The binder covers a surface of an RNase H type-1 domain-containing protein where a strand runs beside several helices, presenting aromatic and aliphatic side chains among charged ones. The binder is an 83-residue miniprotein that meets this surface mainly through its first strand and second helix. All the complexes described here are computer models, and every outcome is a prediction drawn from them rather than a measurement.

Target sequence: MWYIFLNQWNCVSFFYDTFTTNAADFELYTDAASTLGFGGYFKGHWFCSSWPPELQNILDSDMSMAFRELYPIVVAAVLWGKHWTRKRIVFHCDNESTVNIINKGRSKVQDIMKLMRKLTWLAAINNFTFSSKHIPGVKNVIADSLSRFDFQTFRKEARKQMHKP

Starting binder: QSSTRVEMFISQLDDGEPDIKIEVTKEGDDYKSKVEVYDEDGELVEEEDFDSLEDTVEFFGEDEELREQIKALVKLLVEFLIQ

Each step mutates the binder and is compared with the baseline, the best design so far.

The first step changes E to D at loop position 17 and L to K at position 73 in the second helix, and ranks lower. In the baseline, E17 forms a salt bridge with target R155, and L73 rests against target L79. The variant has no reliable placement, but a shortened acid and a charge beside leucine could both be costly.

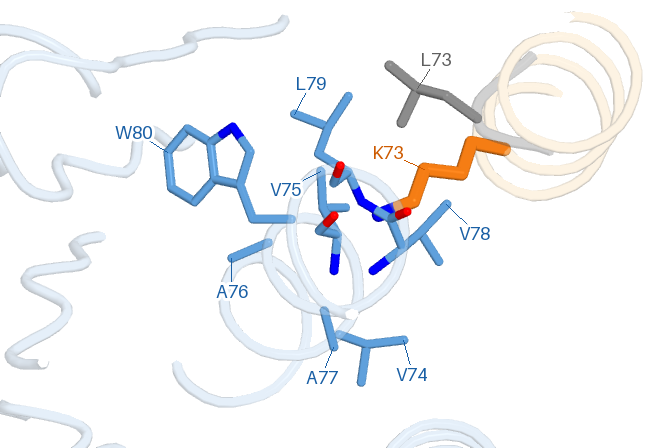
L to K at position 73, overlaid on the earlier pose near target V75, V78 and L79, with the old side chain gray, the new one orange and target residues blue. In every panel, a dashed line is a polar contact in that particular model; the text goes by what most predictions agree on, which may be fewer bonds.

Next come E to L at position 7, G to V at 16, L to R at 76 and F to H at 80. The predicted effect is strongly negative. The baseline's E7 pairs its backbone with target S50, while its helix sets L76 against target V74 and V75, and F80 against target K118. The new contacts are uncertain. Arginine seems ill suited to a valine patch, though no mutation is isolated.

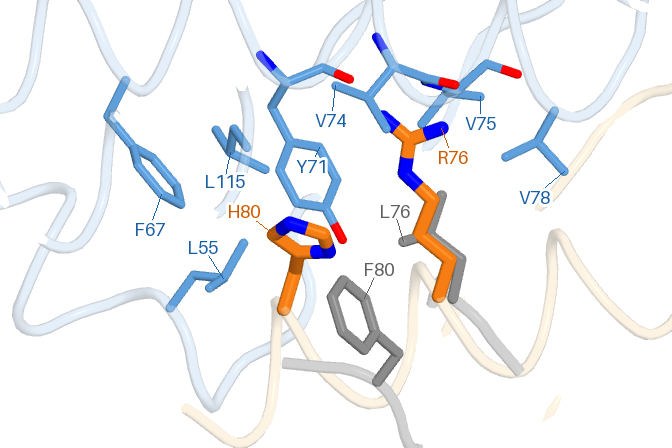
L to R at position 76 and F to H at 80, overlaid on the earlier pose near target Y71, V74 and V75.

Changing V to T at position 6, F to W at 9, D to A at 15 and F to L at 80 leaves the ranking about level. On the binder's strand, W9 keeps phenylalanine's partners, target W46, C48, F149 and F151, suggesting room for a larger ring. T6 loosens against target P52, and L80 meets target Y71. The binder shifts, trading some contacts for others, and the baseline stays.

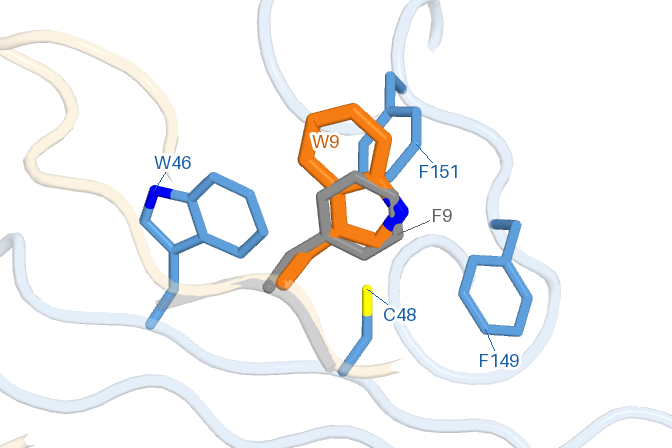
F to W at position 9, with target W46, C48, F149 and F151.

T to S at position 4 with I to M at 82 has little predicted effect. Serine retains a hydroxyl and the strand's hydrogen bond to target E54. At the helix end, M82 gives up the contact with target K114, which may therefore matter little. Neither mutation is kept.

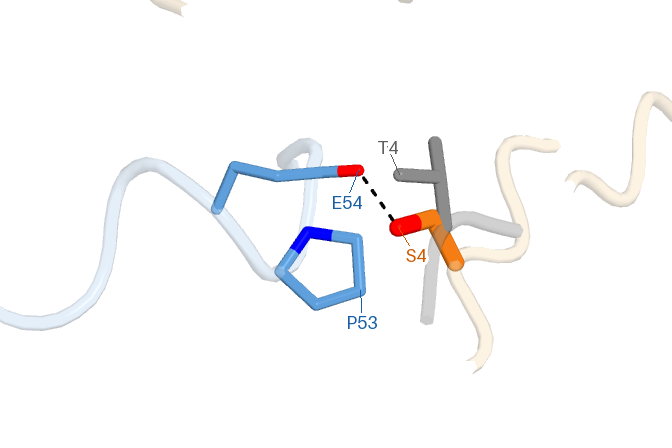
T to S at position 4, beside target P53 and E54.

With M to H at position 8, L to P at 13, E to M at 17 and I to T at 82, the design ranks about the same and is set aside. H8 lies against target F47 and S49, as methionine does. In a shifted pose, the loop's P13 meets target W46, while M17 loses the salt bridge to target R155. Gains may offset losses.

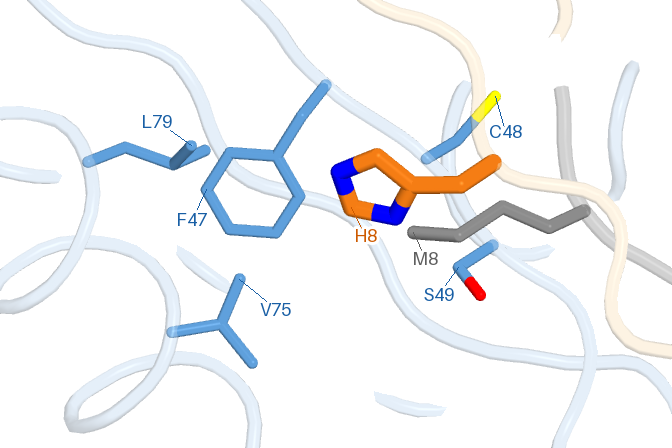
M to H at position 8, near target F47, S49 and V75.

The following step makes D to N at position 15 and F to L at 80, and ranks higher. The helix side chain at position 80 moves from target K118 to target E54. N15 has no stable partner, and the loop loses its salt bridge to target R155 and its packing against target W46. These contacts do not readily explain the gain, and L80 also appears in an earlier neutral step. Both mutations enter the baseline.

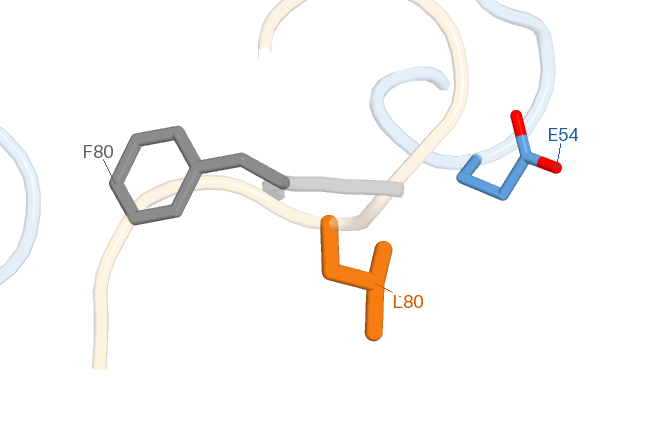
F to L at position 80 beside target E54, with the old binder overlaid on the new pose.

For S to N at position 11 and Q to E at 12, the predicted effect is neutral. N11 preserves the strand's backbone pairing with target W46, a bond that needs no particular side chain. E12 settles against target H45 and the shifted loop reaches target G44 and R159, yet the extra contacts bring no clear gain. The baseline stands.

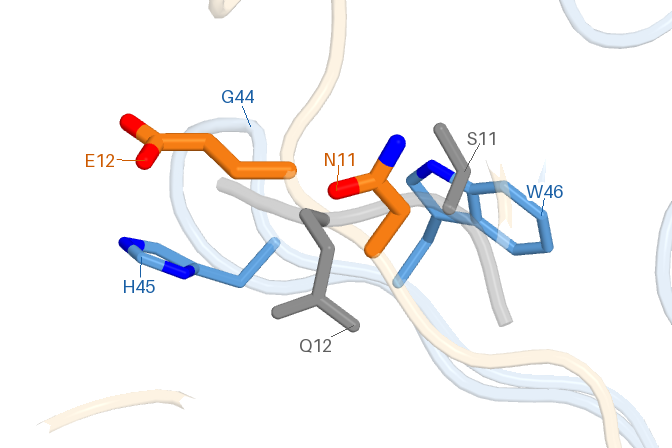
S to N at position 11 and Q to E at 12 near target G44, H45 and W46, with the old binder overlaid on the new pose.

Combining T to M at position 4, E to L at 7, D to V at 19 and Q to I at 83 gives a design that ranks lower. Beforehand, T4 sits against target P53 and E54, E7 bonds through its backbone, and the other two only graze the target. The variant cannot be placed with confidence. All four mutations replace polar groups with greasy ones, a possible liability where water has access.

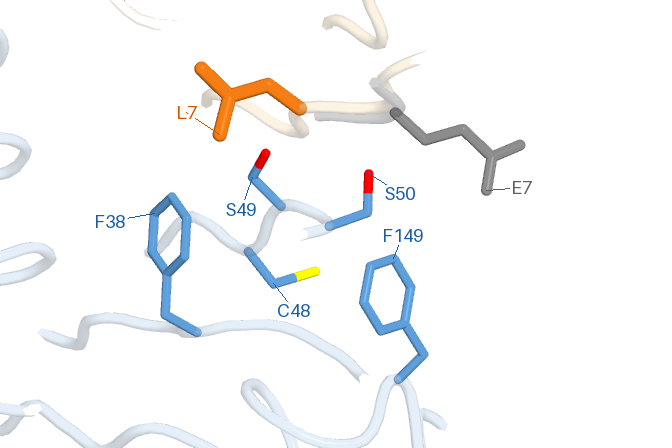
E to L at position 7, overlaid on the earlier pose near target C48, S49 and S50.

Another step brings S to M at position 11, A to Y at 72, L to A at 76 and I to L at 82. It ranks far lower. In the baseline helix, L76 contacts target V75 and A72 lies just within reach of target V78. No dependable pose emerges, but alanine could leave a hydrophobic gap, and tyrosine could crowd the helix away.

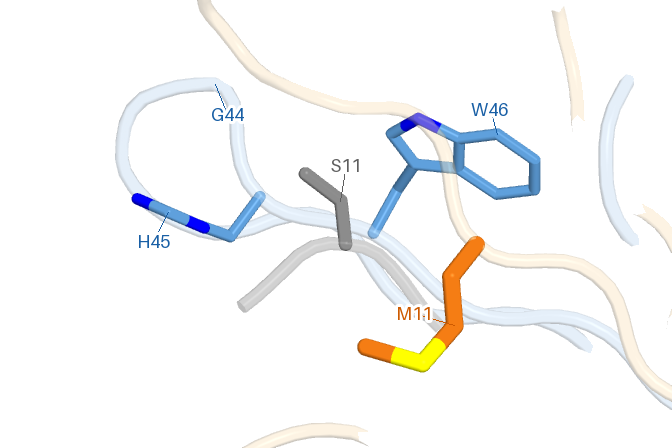
S to M at position 11, beside target G44, H45 and W46.

The predicted effect of L to P at position 73 with L to F at 80 is negative. The two leucines contact target V75 and E54 respectively, and their replacements' partners are unresolved. Proline lacks the backbone hydrogen a helix needs and may distort it, although restoring F80 could also contribute.

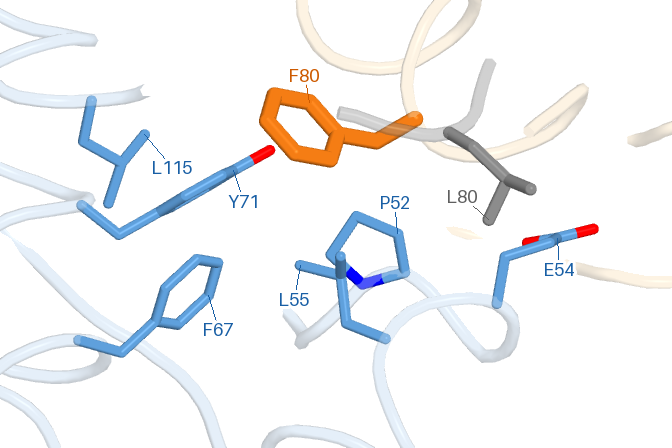
L to F at position 80, among target P52, E54, L55, F67 and Y71.

Mutating M to A at position 8 and L to V at 81 has a large negative predicted effect. The strand's M8 leans on target S49, and the helix's L81 on target L115. Both replacements are smaller, so lost packing is a reasonable inference, though there is no trustworthy pose to confirm it.

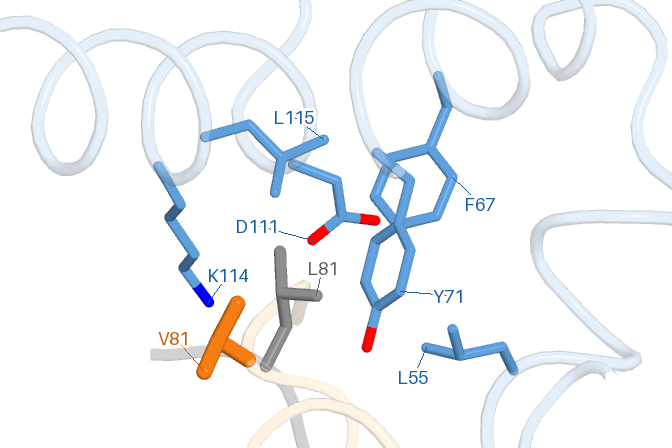
L to V at position 81, overlaid on the earlier pose near target L55, F67 and L115.

After T to F at position 4 and E to Q at 65, the design ranks lower. The baseline puts T4 against target P53 and E54, and helix residue E65 against target K82. The new arrangement is unclear. A bulky ring may fit poorly at the strand's start, and glutamine removes a charge complementary to the lysine.

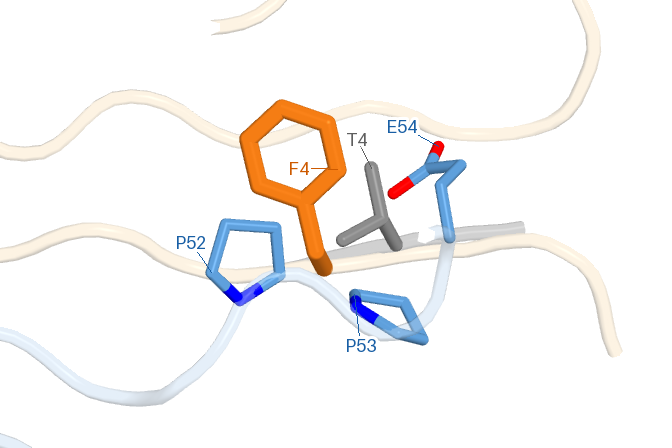
T to F at position 4, beside target P52, P53 and E54.

Pairing T to S at position 4 with D to G at 14 yields a design that ranks far higher. S4 hydrogen-bonds to target E54 in place of threonine's packing, while neither residue at loop position 14 holds a lasting contact. The binder shifts, so that M8 gains target F38 and V75 and L76 gains target K118, as contacts from L80 to target E54 and L81 to target L115 disappear. Since S4 also appears in a neutral step, glycine may help by letting the loop rearrange, but the backgrounds differ. Both mutations are carried forward.

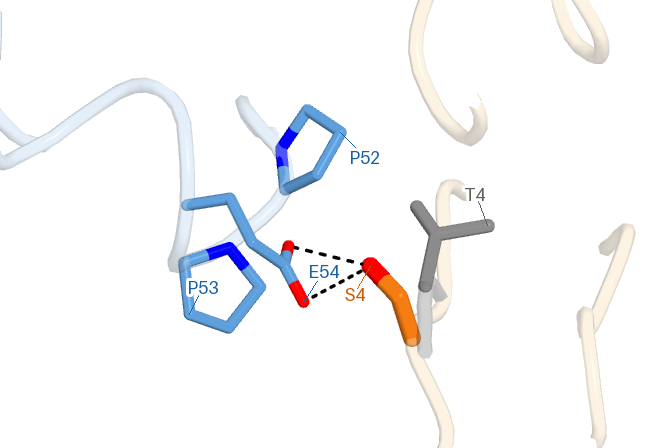
T to S at position 4 near target P52, P53 and E54, with the old binder overlaid on the new pose.

Then come R to K at position 5, Q to E at 12, G to L at 16 and Q to K at 69, and the predicted effect is positive. Where glycine has no steady partner, the loop's L16 reaches target F154, R155, R159 and M162. Leucine plausibly suits this patch, since even arginine has a nonpolar stem. The backbones of E12 and N15 bond to target H45 and W46 respectively. K69 keeps the helix's hydrogen bond to the backbone of target L79, and K5 remains peripheral. All four mutations join the baseline, their separate effects unknown.

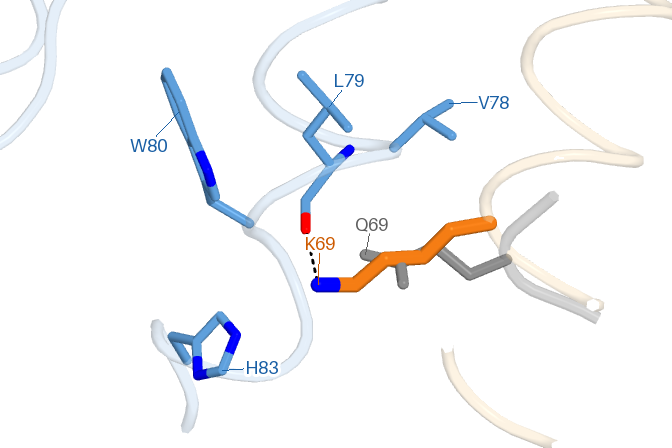
Q to K at position 69, near target V78, L79, W80 and H83.

With F to Y at position 9, S to N at 11, E to K at 48 and T to V at 56, the ranking hardly moves. Y9 retains target C48 and F149, and N11 retains target W46. The binder's K48 and V56, in its fourth strand and first helix, make no sustained contact. E12 gains a hydrogen bond to target W80, but the baseline is unchanged.

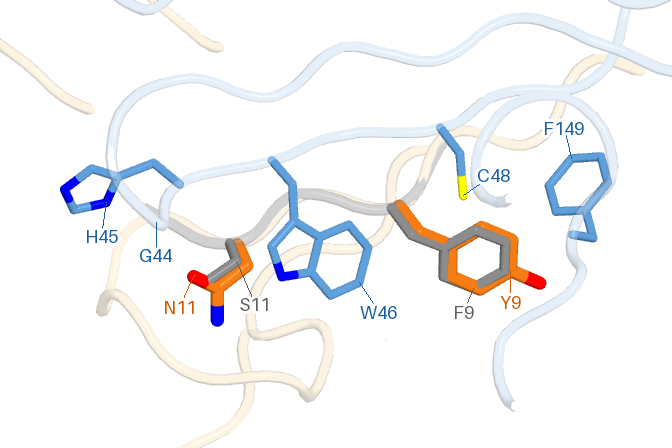
F to Y at position 9 and S to N at 11, with target W46, C48 and F149.

The best design overall carries S4, K5, E12, G14, N15, L16, K69 and L80. It ranks far higher than the start, and its interface is predicted with confidence.

Final binder: QSSSKVEMFISELGNLEPDIKIEVTKEGDDYKSKVEVYDEDGELVEEEDFDSLEDTVEFFGEDEELREKIKALVKLLVELLIQ

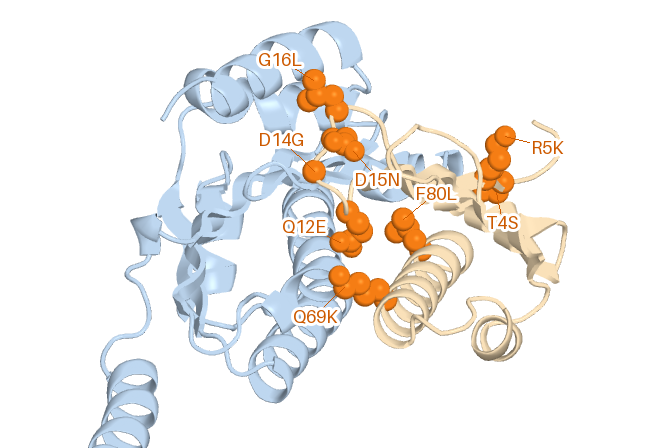
The whole final complex, with the target pale blue, the binder pale orange and side chains that differ from the start shown as orange spheres.

For this target, the predictions favor a binder strand whose positions 7, 9 and 11 pair through the backbone with target S50, C48 and W46. That strand is best served by a small hydroxyl side chain at 4, a substantial one at 8 and an aromatic ring at 9. In the following loop, the favored combination includes glycine at 14 and leucine at 16, the latter facing target F154 and M162.

On the binder's helix, the predictions favor a hydrogen-bond donor at 69 and leucines at 73, 76, 80 and 81, covering the target's hydrophobic surface from L79 to P52. They weigh against charge or proline at 73, charge at 76, smaller side chains at 8, 76 or 81, bulk at 4 and leucine at 7, although each of these warnings comes from mutations tested in combination.